Side-chain changes in a minibinder against a Bacteroidota prevent-host-death protein

The starting design is a 92-residue, four-helix minibinder that lies along the helices of its target, a prevent-host-death protein from Bacteroidota.

Target sequence: MNFPKANYVVDKQGQKLFVQLSVSEWETFLKEVKQLKAEIELKRQLKDAFKEVGQIQRGEKKATTLKDFLNEI

Starting design: SIAKKAIKIFIQFIKIVYLAIEKGVNEEVIAEVVKEEGGEVLKALEKAVEVLKDKDPEQAKLLEKLAKKLKELIKNEKVSEKFYEFLKSLLD

In silico complex, binder last:
Amino acid sequence: MNFPKANYVVDKQGQKLFVQLSVSEWETFLKEVKQLKAEIELKRQLKDAFKEVGQIQRGEKKATTLKDFLNEI
Amino acid sequence: SIAKKAIKIFIQFIKIVYLAIEKGVNEEVIAEVVKEEGGEVLKALEKAVEVLKDKDPEQAKLLEKLAKKLKELIKNEKVSEKFYEFLKSLLD
């Protein structure tokens, strides 16, 4: 991910108050953030699935067939 | 949402195949399960991609990636060996 070159709006003390980006740069950044969030959530669900598989193997949880799962959602 | 449903079905498929491999189920049986049930999961993913490609292109892109990887898995005769590579590719 490459961040765009930003312009800053500063106060009298030189403290940065605002950043300026083109609309195109801002929209590209938001799309990339949304993509990363979707990938993070997928990885979290996969890790939970592996944990659940361990529980099933230890007899702590009952396995569900794909057919039964589809009927429940 | 159609995206959430497709992902849940995909994850459930992964759990079923993983359990079968870990229990030492015969390779030929695993390959049949992956081909048959994986085919149904693939249809669900592809349908979600078509619905979402104009509404939520970022989600559609993710689902399309999953569909492509699942297609590759279904083609293999040695599914148990390729399954771990498939999982690793999802985490990359």
């Amino acid at each position: 991910m490459n961040f765009p070159k930003a312009n800053y709006v500063v106060d009298k003390q030189g403290q940065k108050l605002f950043v300026q980006l083109s609309v195109s740069e801002w929209e590209t950044f938001l799309k990339e953030v949304k993509q990363l969030k979707a990938e993070i959530e997928l990885k979290r669900q996969l890790k939970d699935a592996f944990k659940e598989v361990g529980q099933i193997q230890r007899g702590e949880k009952k396995a569900t067939t794909l057919k039964d799962f589809l009927n429940e959602i | 949402s159609i995206a959430k449903k497709a992902i849940k079905i995909f994850i459930q498929f992964i759990k079923i195949v993983y359990l079968a491999i870990e229990k030492g189920v015969n390779e030929e049986v695993i390959a049949e399960v992956v081909k048959e049930e994986g085919g149904e999961v693939l249809k669900a993913l592809e349908k979600a991609v078509e619905v979402l490609k104009d509404k939520d292109p970022e989600q559609a892109k993710l689902l399309e990636k999953l569909a492509k990887k699942l297609k590759e898995l279904i083609k293999n005769e040695k599914v148990s060996e390729k399954f771990y590579e498939f999982l690793k590719s999802l985490l990359d």

Binder helix 1 supplies much of the interface. Its Ile11, Lys15, Tyr18 and Leu19 follow the target from Gln45 to Ile56, while its Lys8, Ile9, Gln12 and Ile16 meet the stretch from Thr64 to Ile73. Helix 2 touches target Leu66, helix 3 reaches from target Lys31 to Leu42, and helix 4 covers target Lys43, Leu46 and Phe50. All structures and outcomes here are computed by a structure prediction model, and real binding may differ. Changed residues always belong to the binder, and the starting design is the initial running best.

(1) Per the model, binding after Ala20 to Pro, Glu37 to Asp and Lys43 to Glu moves sharply upward relative to the running best. The shorter Asp37 rests against target Leu66, as the glutamate did. Binder positions 20 and 43 have no consistent contact with the target before or after, so the contacts do not explain the gain. All three changes are carried forward.

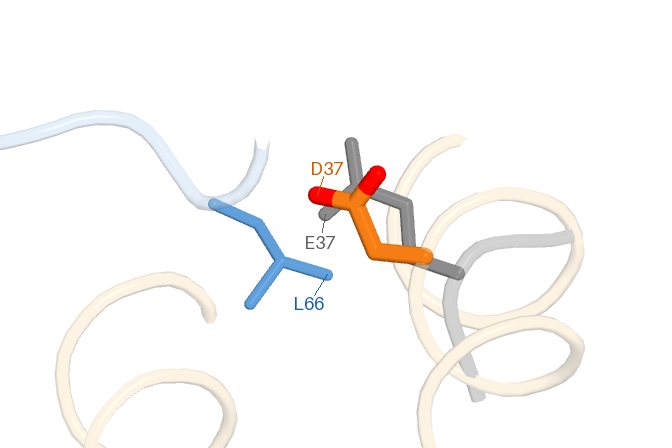
Glu37 to Asp beside target Leu66, with the old side chain in gray, the new one in orange and target residues in blue. In every panel, a dashed line is a polar contact in that particular model; a bond that most other predictions lack is treated as absent in the text.

(2) Predicted binding strength for the variant with Lys15 to His, Tyr18 to Met and Glu58 to Tyr seems far lower than for the running best. The model cannot place this binder reliably. Lys15 had lain across target Ala49 and Val53 and formed a salt bridge with Glu52, which a shorter, mostly neutral histidine is unlikely to preserve. Tyr18 had covered target Phe50 and Val53, and Glu58 had met target Lys31 and Lys34. The changes are dropped.

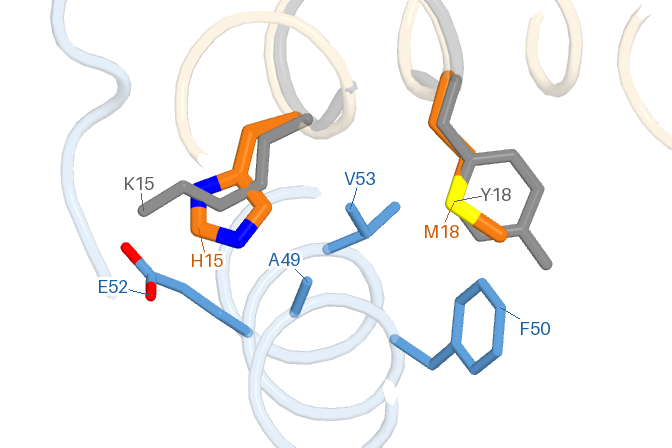
Lys15 to His and Tyr18 to Met, with target Ala49, Phe50, Glu52 and Val53.

(3) Following Lys8 to Ala, Asp37 to Pro and Leu91 to Ile, the modelled complex shows severely impaired binding. No dependable arrangement emerges. Alanine lacks the reach that brought Lys8 to target Phe69, and proline may distort helix 2 where it meets target Leu66. Leu91 had touched target Leu46 and hydrogen-bonded through its backbone to target Lys43, a fit that a branched isoleucine could alter. None of the changes is kept.

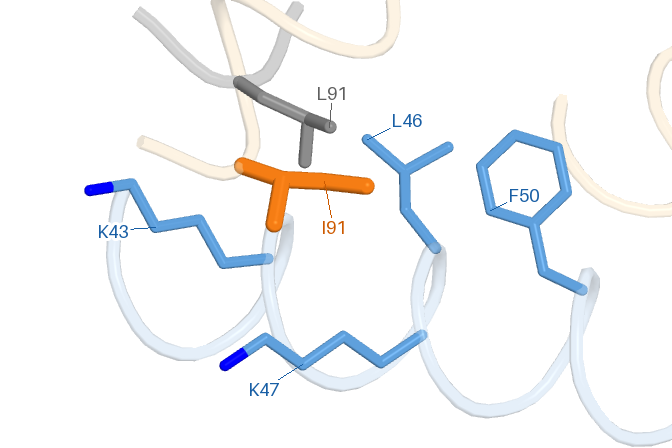
Leu91 to Ile, with target Lys43, Leu46, Lys47 and Phe50.

(4) When Ile7 to Trp and Leu19 to Glu are introduced, the complex is predicted to be much weaker. The binder's position becomes uncertain. Ile7 had only grazed target Leu42 and Gln45, whereas Leu19 had nestled against target Val53, Ile56 and Gln57. A charge on that largely nonpolar patch is plausibly costly, though the bulky tryptophan may also contribute. The running best stands.

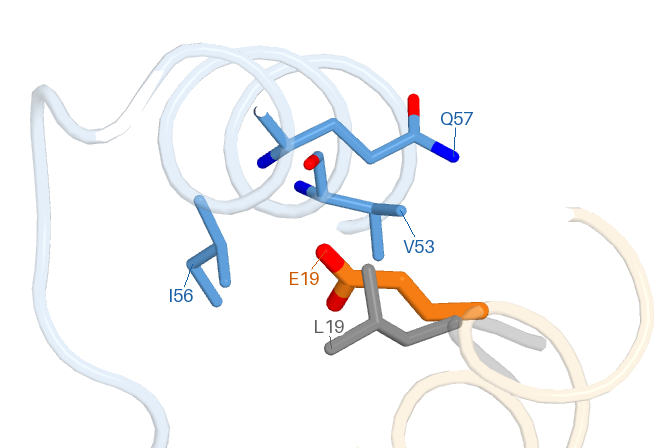
Leu19 to Glu, overlaid on the earlier design's pose, with target Val53, Ile56 and Gln57.

(5) For the variant combining Lys15 to Ala, Glu58 to Lys and Lys61 to Met, the computed verdict is strongly destabilizing for binding. The model finds no reliable placement. Alanine cannot form the salt bridge from position 15 to target Glu52, and Lys58 would bring a like charge toward target Lys31 and Lys34. Lys61 had been only marginally in touch with target Gln35. The variant is set aside.

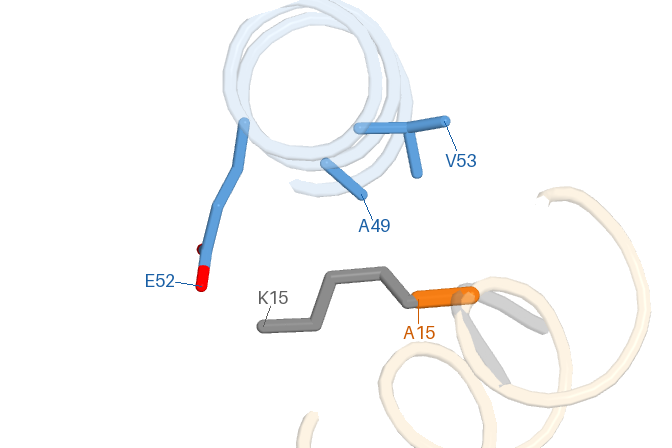
Lys15 to Ala, overlaid on the earlier design's pose, with target Ala49, Glu52 and Val53.

(6) When Ile7 to Gln and Ile14 to Phe are introduced into the running best, predicted binding is greatly weakened. Both isoleucines had only skimmed the target. Gln7 now lies against target Leu42 and hydrogen-bonds to Gln45, Phe14 meets target Leu46, Ala49 and Phe50, and binder Leu91 gains contact with target Lys43. These added contacts do not account for the decline, and both changes are dropped.

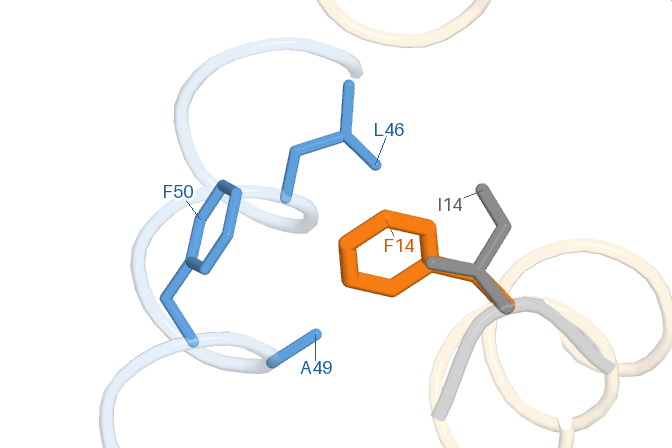
Ile14 to Phe, with target Leu46, Ala49 and Phe50.

(7) Per the model, binding after Ile16 to Trp and Tyr18 to Val moves steeply downward. The complex has no well-defined arrangement. Tryptophan may be too large for the space Ile16 filled beside target Thr65 and Leu66, while valine offers much less surface than the Tyr18 ring did to target Phe50 and Val53. Neither is retained.

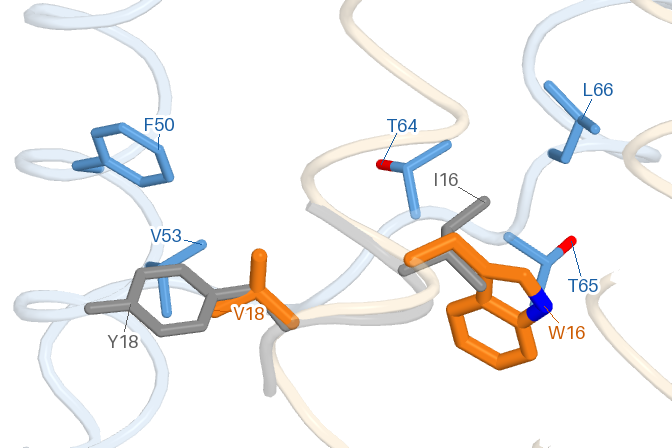
Ile16 to Trp and Tyr18 to Val, with target Phe50, Val53, Thr64, Thr65 and Leu66.

(8) Expected binding strength for the variant with Ile16 to Ala and Leu19 to Gln is far below that of the running best. The model cannot settle on a placement. Alanine would leave a gap beside target Thr65 and Leu66, and glutamine brings a polar amide to target Val53 and Ile56. Together with variant 7, this suggests that position 16 suits a medium-sized side chain, although neither variant isolates it. The running best stays.

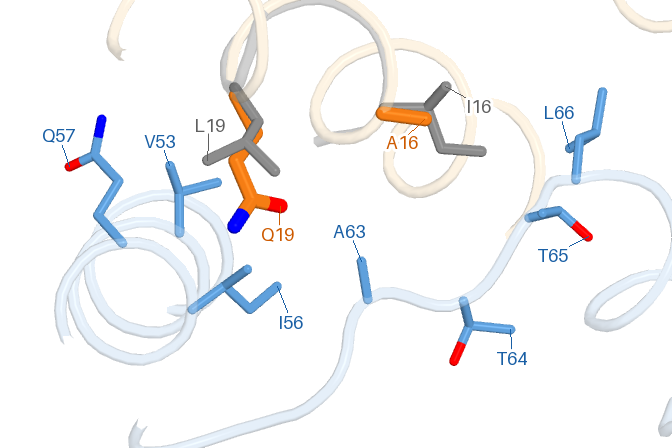
Leu19 to Gln and Ile16 to Ala, overlaid on the earlier design's pose, with target Val53, Ile56, Gln57 and Ala63 to Leu66.

(9) Following Val41 to Tyr and Asp92 to Trp, the complex shows markedly impaired binding in the model. Val41 had touched target Leu66, and Tyr41 extends to Phe69 and Leu70 as well. Trp92 loses the aspartate's faint contact with target Lys43. The binder shifts, parting Ile9 from target Leu70 and Ile16 from target Thr65, and breaking the hydrogen bond from Gln12 to the target Thr64 backbone. The tyrosine may be displacing helix 1. Both changes are discarded.

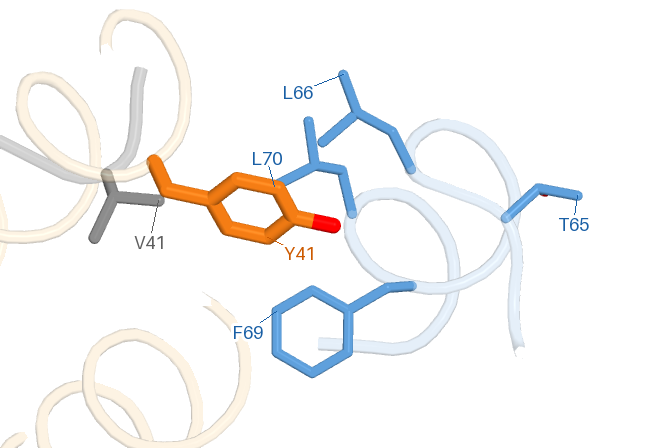
Val41 to Tyr, with target Thr65, Leu66, Phe69 and Leu70.

(10) When Glu22 to Ile and Leu87 to Ile are introduced, the predicted complex is tighter. Ile22 settles against target Gln57, which the glutamate only brushed, and Ile87 keeps the contact with target Phe50. Binder Phe83 now also reaches Phe50 and binder Leu91 meets target Lys43, while binder Leu66 leaves target Leu42. Fuller nonpolar cover around target Phe50 and Gln57 may explain the gain. Both changes enter the running best.

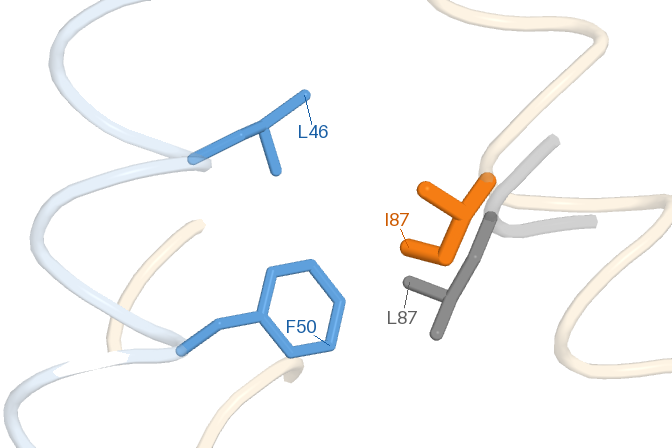
Leu87 to Ile, with target Leu46 and Phe50.

(11) For Leu19 to Lys with Glu58 to Ser, the computed verdict is destabilizing for binding. Lys19 still touches target Val53 and Ile56 but loses Gln57. The short, uncharged Ser58 keeps target Lys34 but loses Lys31, and binder Leu90 comes away from target Leu46. Lysine's long hydrocarbon stem may partly stand in for leucine, which would fit a milder decline than in the variants carrying Glu19 or Gln19. The changes are not kept.

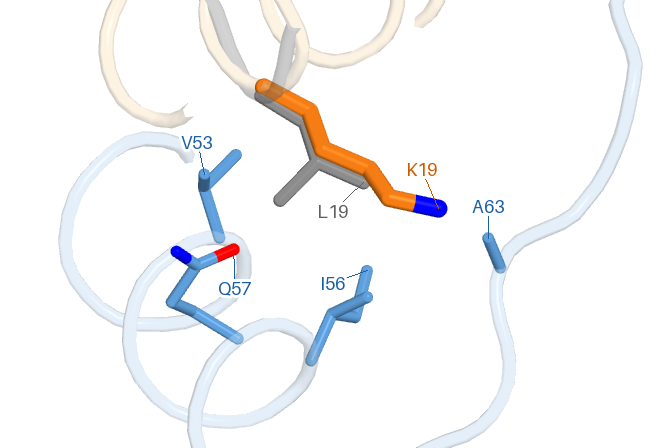
Leu19 to Lys, with target Val53, Ile56, Gln57 and Ala63.

(12) When Gln12 to Met and Val41 to Met are introduced into the running best, modelled binding is severely weakened. No trustworthy placement results. Gln12 had lain against target Phe69 and hydrogen-bonded to the target Thr64 backbone, a bond that methionine cannot replace. Met41, like Tyr41, may also be too large for the space beside target Leu66. Both are dropped.

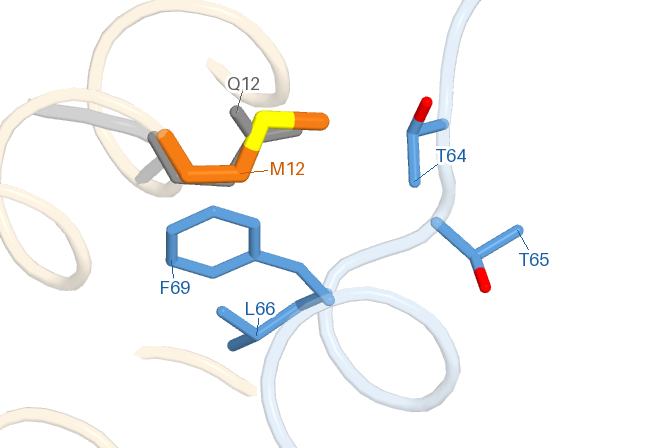
Gln12 to Met, with target Thr64, Thr65, Leu66 and Phe69.

(13) Per the model, binding after Gln59 to Asn and Phe86 to Met moves upward. Gln59 had grazed target Ala38, Asn59 grazes both Lys34 and Ala38, and position 86 has no consistent target contact in either form. The benefit may be indirect: binder Glu58 gains a salt bridge to target Lys34 and contact with Gln35, and binder Ile7 meets target Leu42, although binder Ile16 loses target Thr65. Both changes are carried forward.

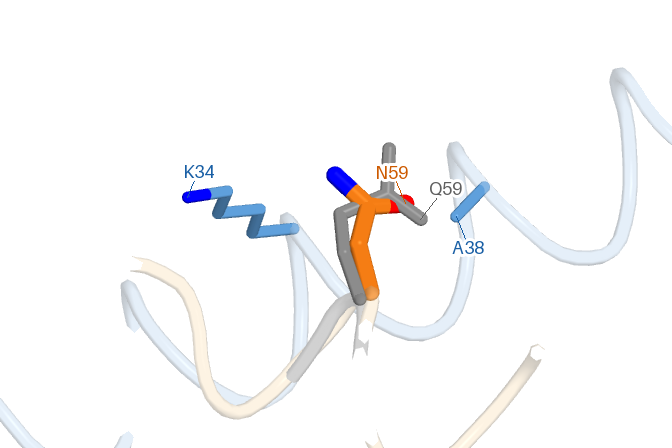
Gln59 to Asn, with target Lys34 and Ala38.

(14) Predicted binding strength for the variant with Ile9 to Lys, Tyr18 to Leu and Ile22 to Gly seems far lower than for the running best. Lys9 keeps target Ile73 but loses Leu70, Leu18 still meets target Phe50 and Val53, and Gly22 scarcely reaches target Gln57. The hydrogen bond from Gln12 to target Thr64 disappears, as do the contacts of Ile7 with target Leu42 and Asp37 with target Leu66. Reduced nonpolar surface along helix 1 is a plausible cause. The running best stands.

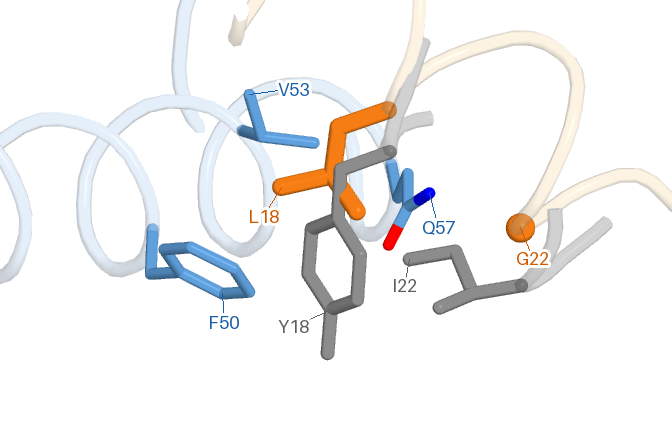
Tyr18 to Leu and Ile22 to Gly, with target Phe50, Val53 and Gln57.

(15) Following Glu58 to Tyr and Leu62 to Tyr, the modelled complex shows impaired binding. Tyr58 stays against target Lys31 and Lys34 but gives up Gln35 and the salt bridge. Tyr62 adds target Glu39 to the leucine's contacts with Ala38 and Leu42. Binder Ile11 and Leu90 gain target Leu42, while binder Leu66 loses it and binder Leu91 loses target Lys47. The extra aromatic surface apparently does not repay the lost charge pairing. Neither change is retained.

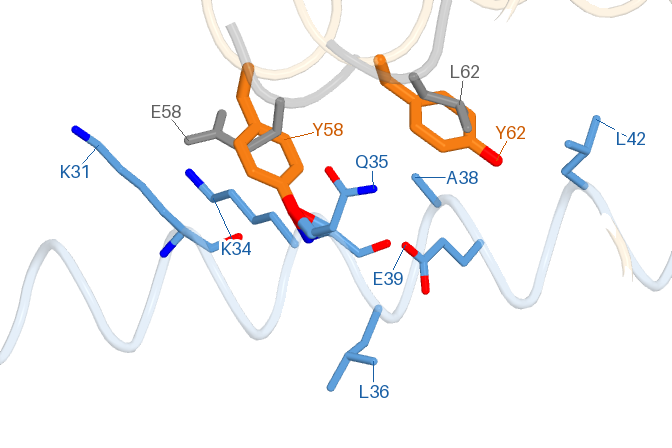
Glu58 to Tyr and Leu62 to Tyr, with target Lys31, Lys34, Gln35, Leu36, Ala38, Glu39 and Leu42.

(16) When Asn59 to His and Leu90 to Gln are introduced, the complex is expected to be much weaker. Leu90 had rested on target Leu46, whereas polar Gln90 only skims it and target Lys43. His59 retains just a light touch on target Ala38. Binder Asp56 and Glu58 lose their salt bridges to target Lys34, and binder Asp92 loses its backbone hydrogen bond to target Lys43. Both nonpolar and charged losses probably contribute, and the changes are dropped.

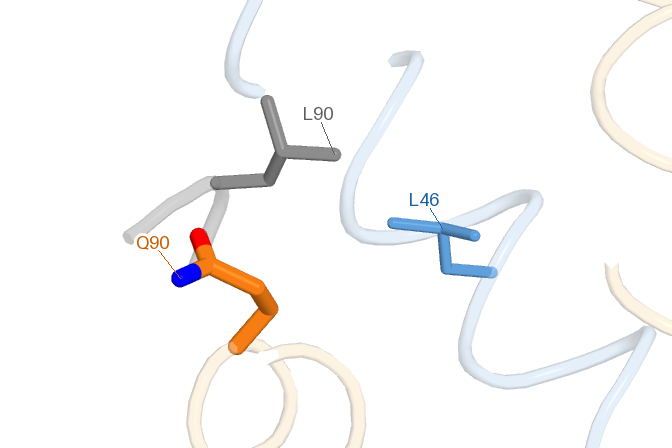
Leu90 to Gln beside target Leu46, with the old binder overlaid on the new pose.

The best design overall is variant 13, which carries Pro20, Ile22, Asp37, Glu43, Asn59, Met86 and Ile87. Its interface is modelled with confidence, and its predicted binding is far better than that of the starting design.

Final design: SIAKKAIKIFIQFIKIVYLPIIKGVNEEVIAEVVKEDGGEVLEALEKAVEVLKDKDPENAKLLEKLAKKLKELIKNEKVSEKFYEMIKSLLD

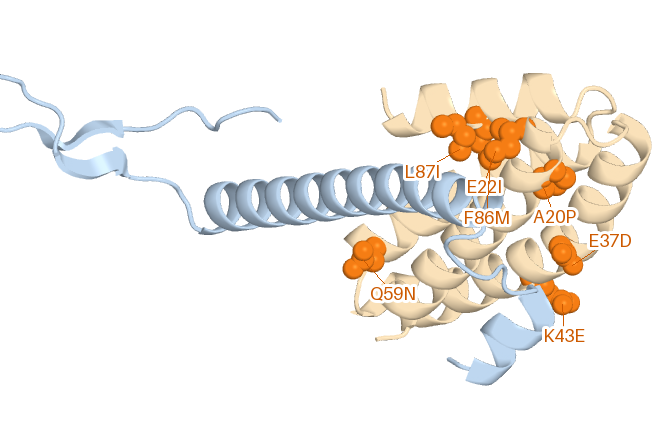
The final complex, with the target in pale blue, the binder in pale orange and side chains that differ from the start as orange spheres.

Because no change is tested alone, preferences at single positions remain inferences. The predictions favor a binder that covers the target's nonpolar surface with closely fitting side chains: Ile9 on target Leu70 and Ile73, Ile16 and Val41 on target Leu66, Tyr18 and Leu19 along target Phe50, Val53 and Ile56, and Ile22 on target Gln57. From helix 4, Phe83 and Ile87 cover target Phe50, and Leu90 and Leu91 cover target Leu46. The favored polar anchors are Gln12 for the target Thr64 backbone, Lys15 for target Glu52, and acidic residues at 56 and 58 for target Lys34.

The predictions argue against removing those anchors, placing polar or charged groups at binder positions 9, 19 or 90, shrinking Tyr18, resizing Ile16 or enlarging Val41. They also give little support to adding bulk merely to gain contacts, since the variants with new aromatic rings at 14, 41 and 62 touch more of the target at those positions yet are predicted to bind less well.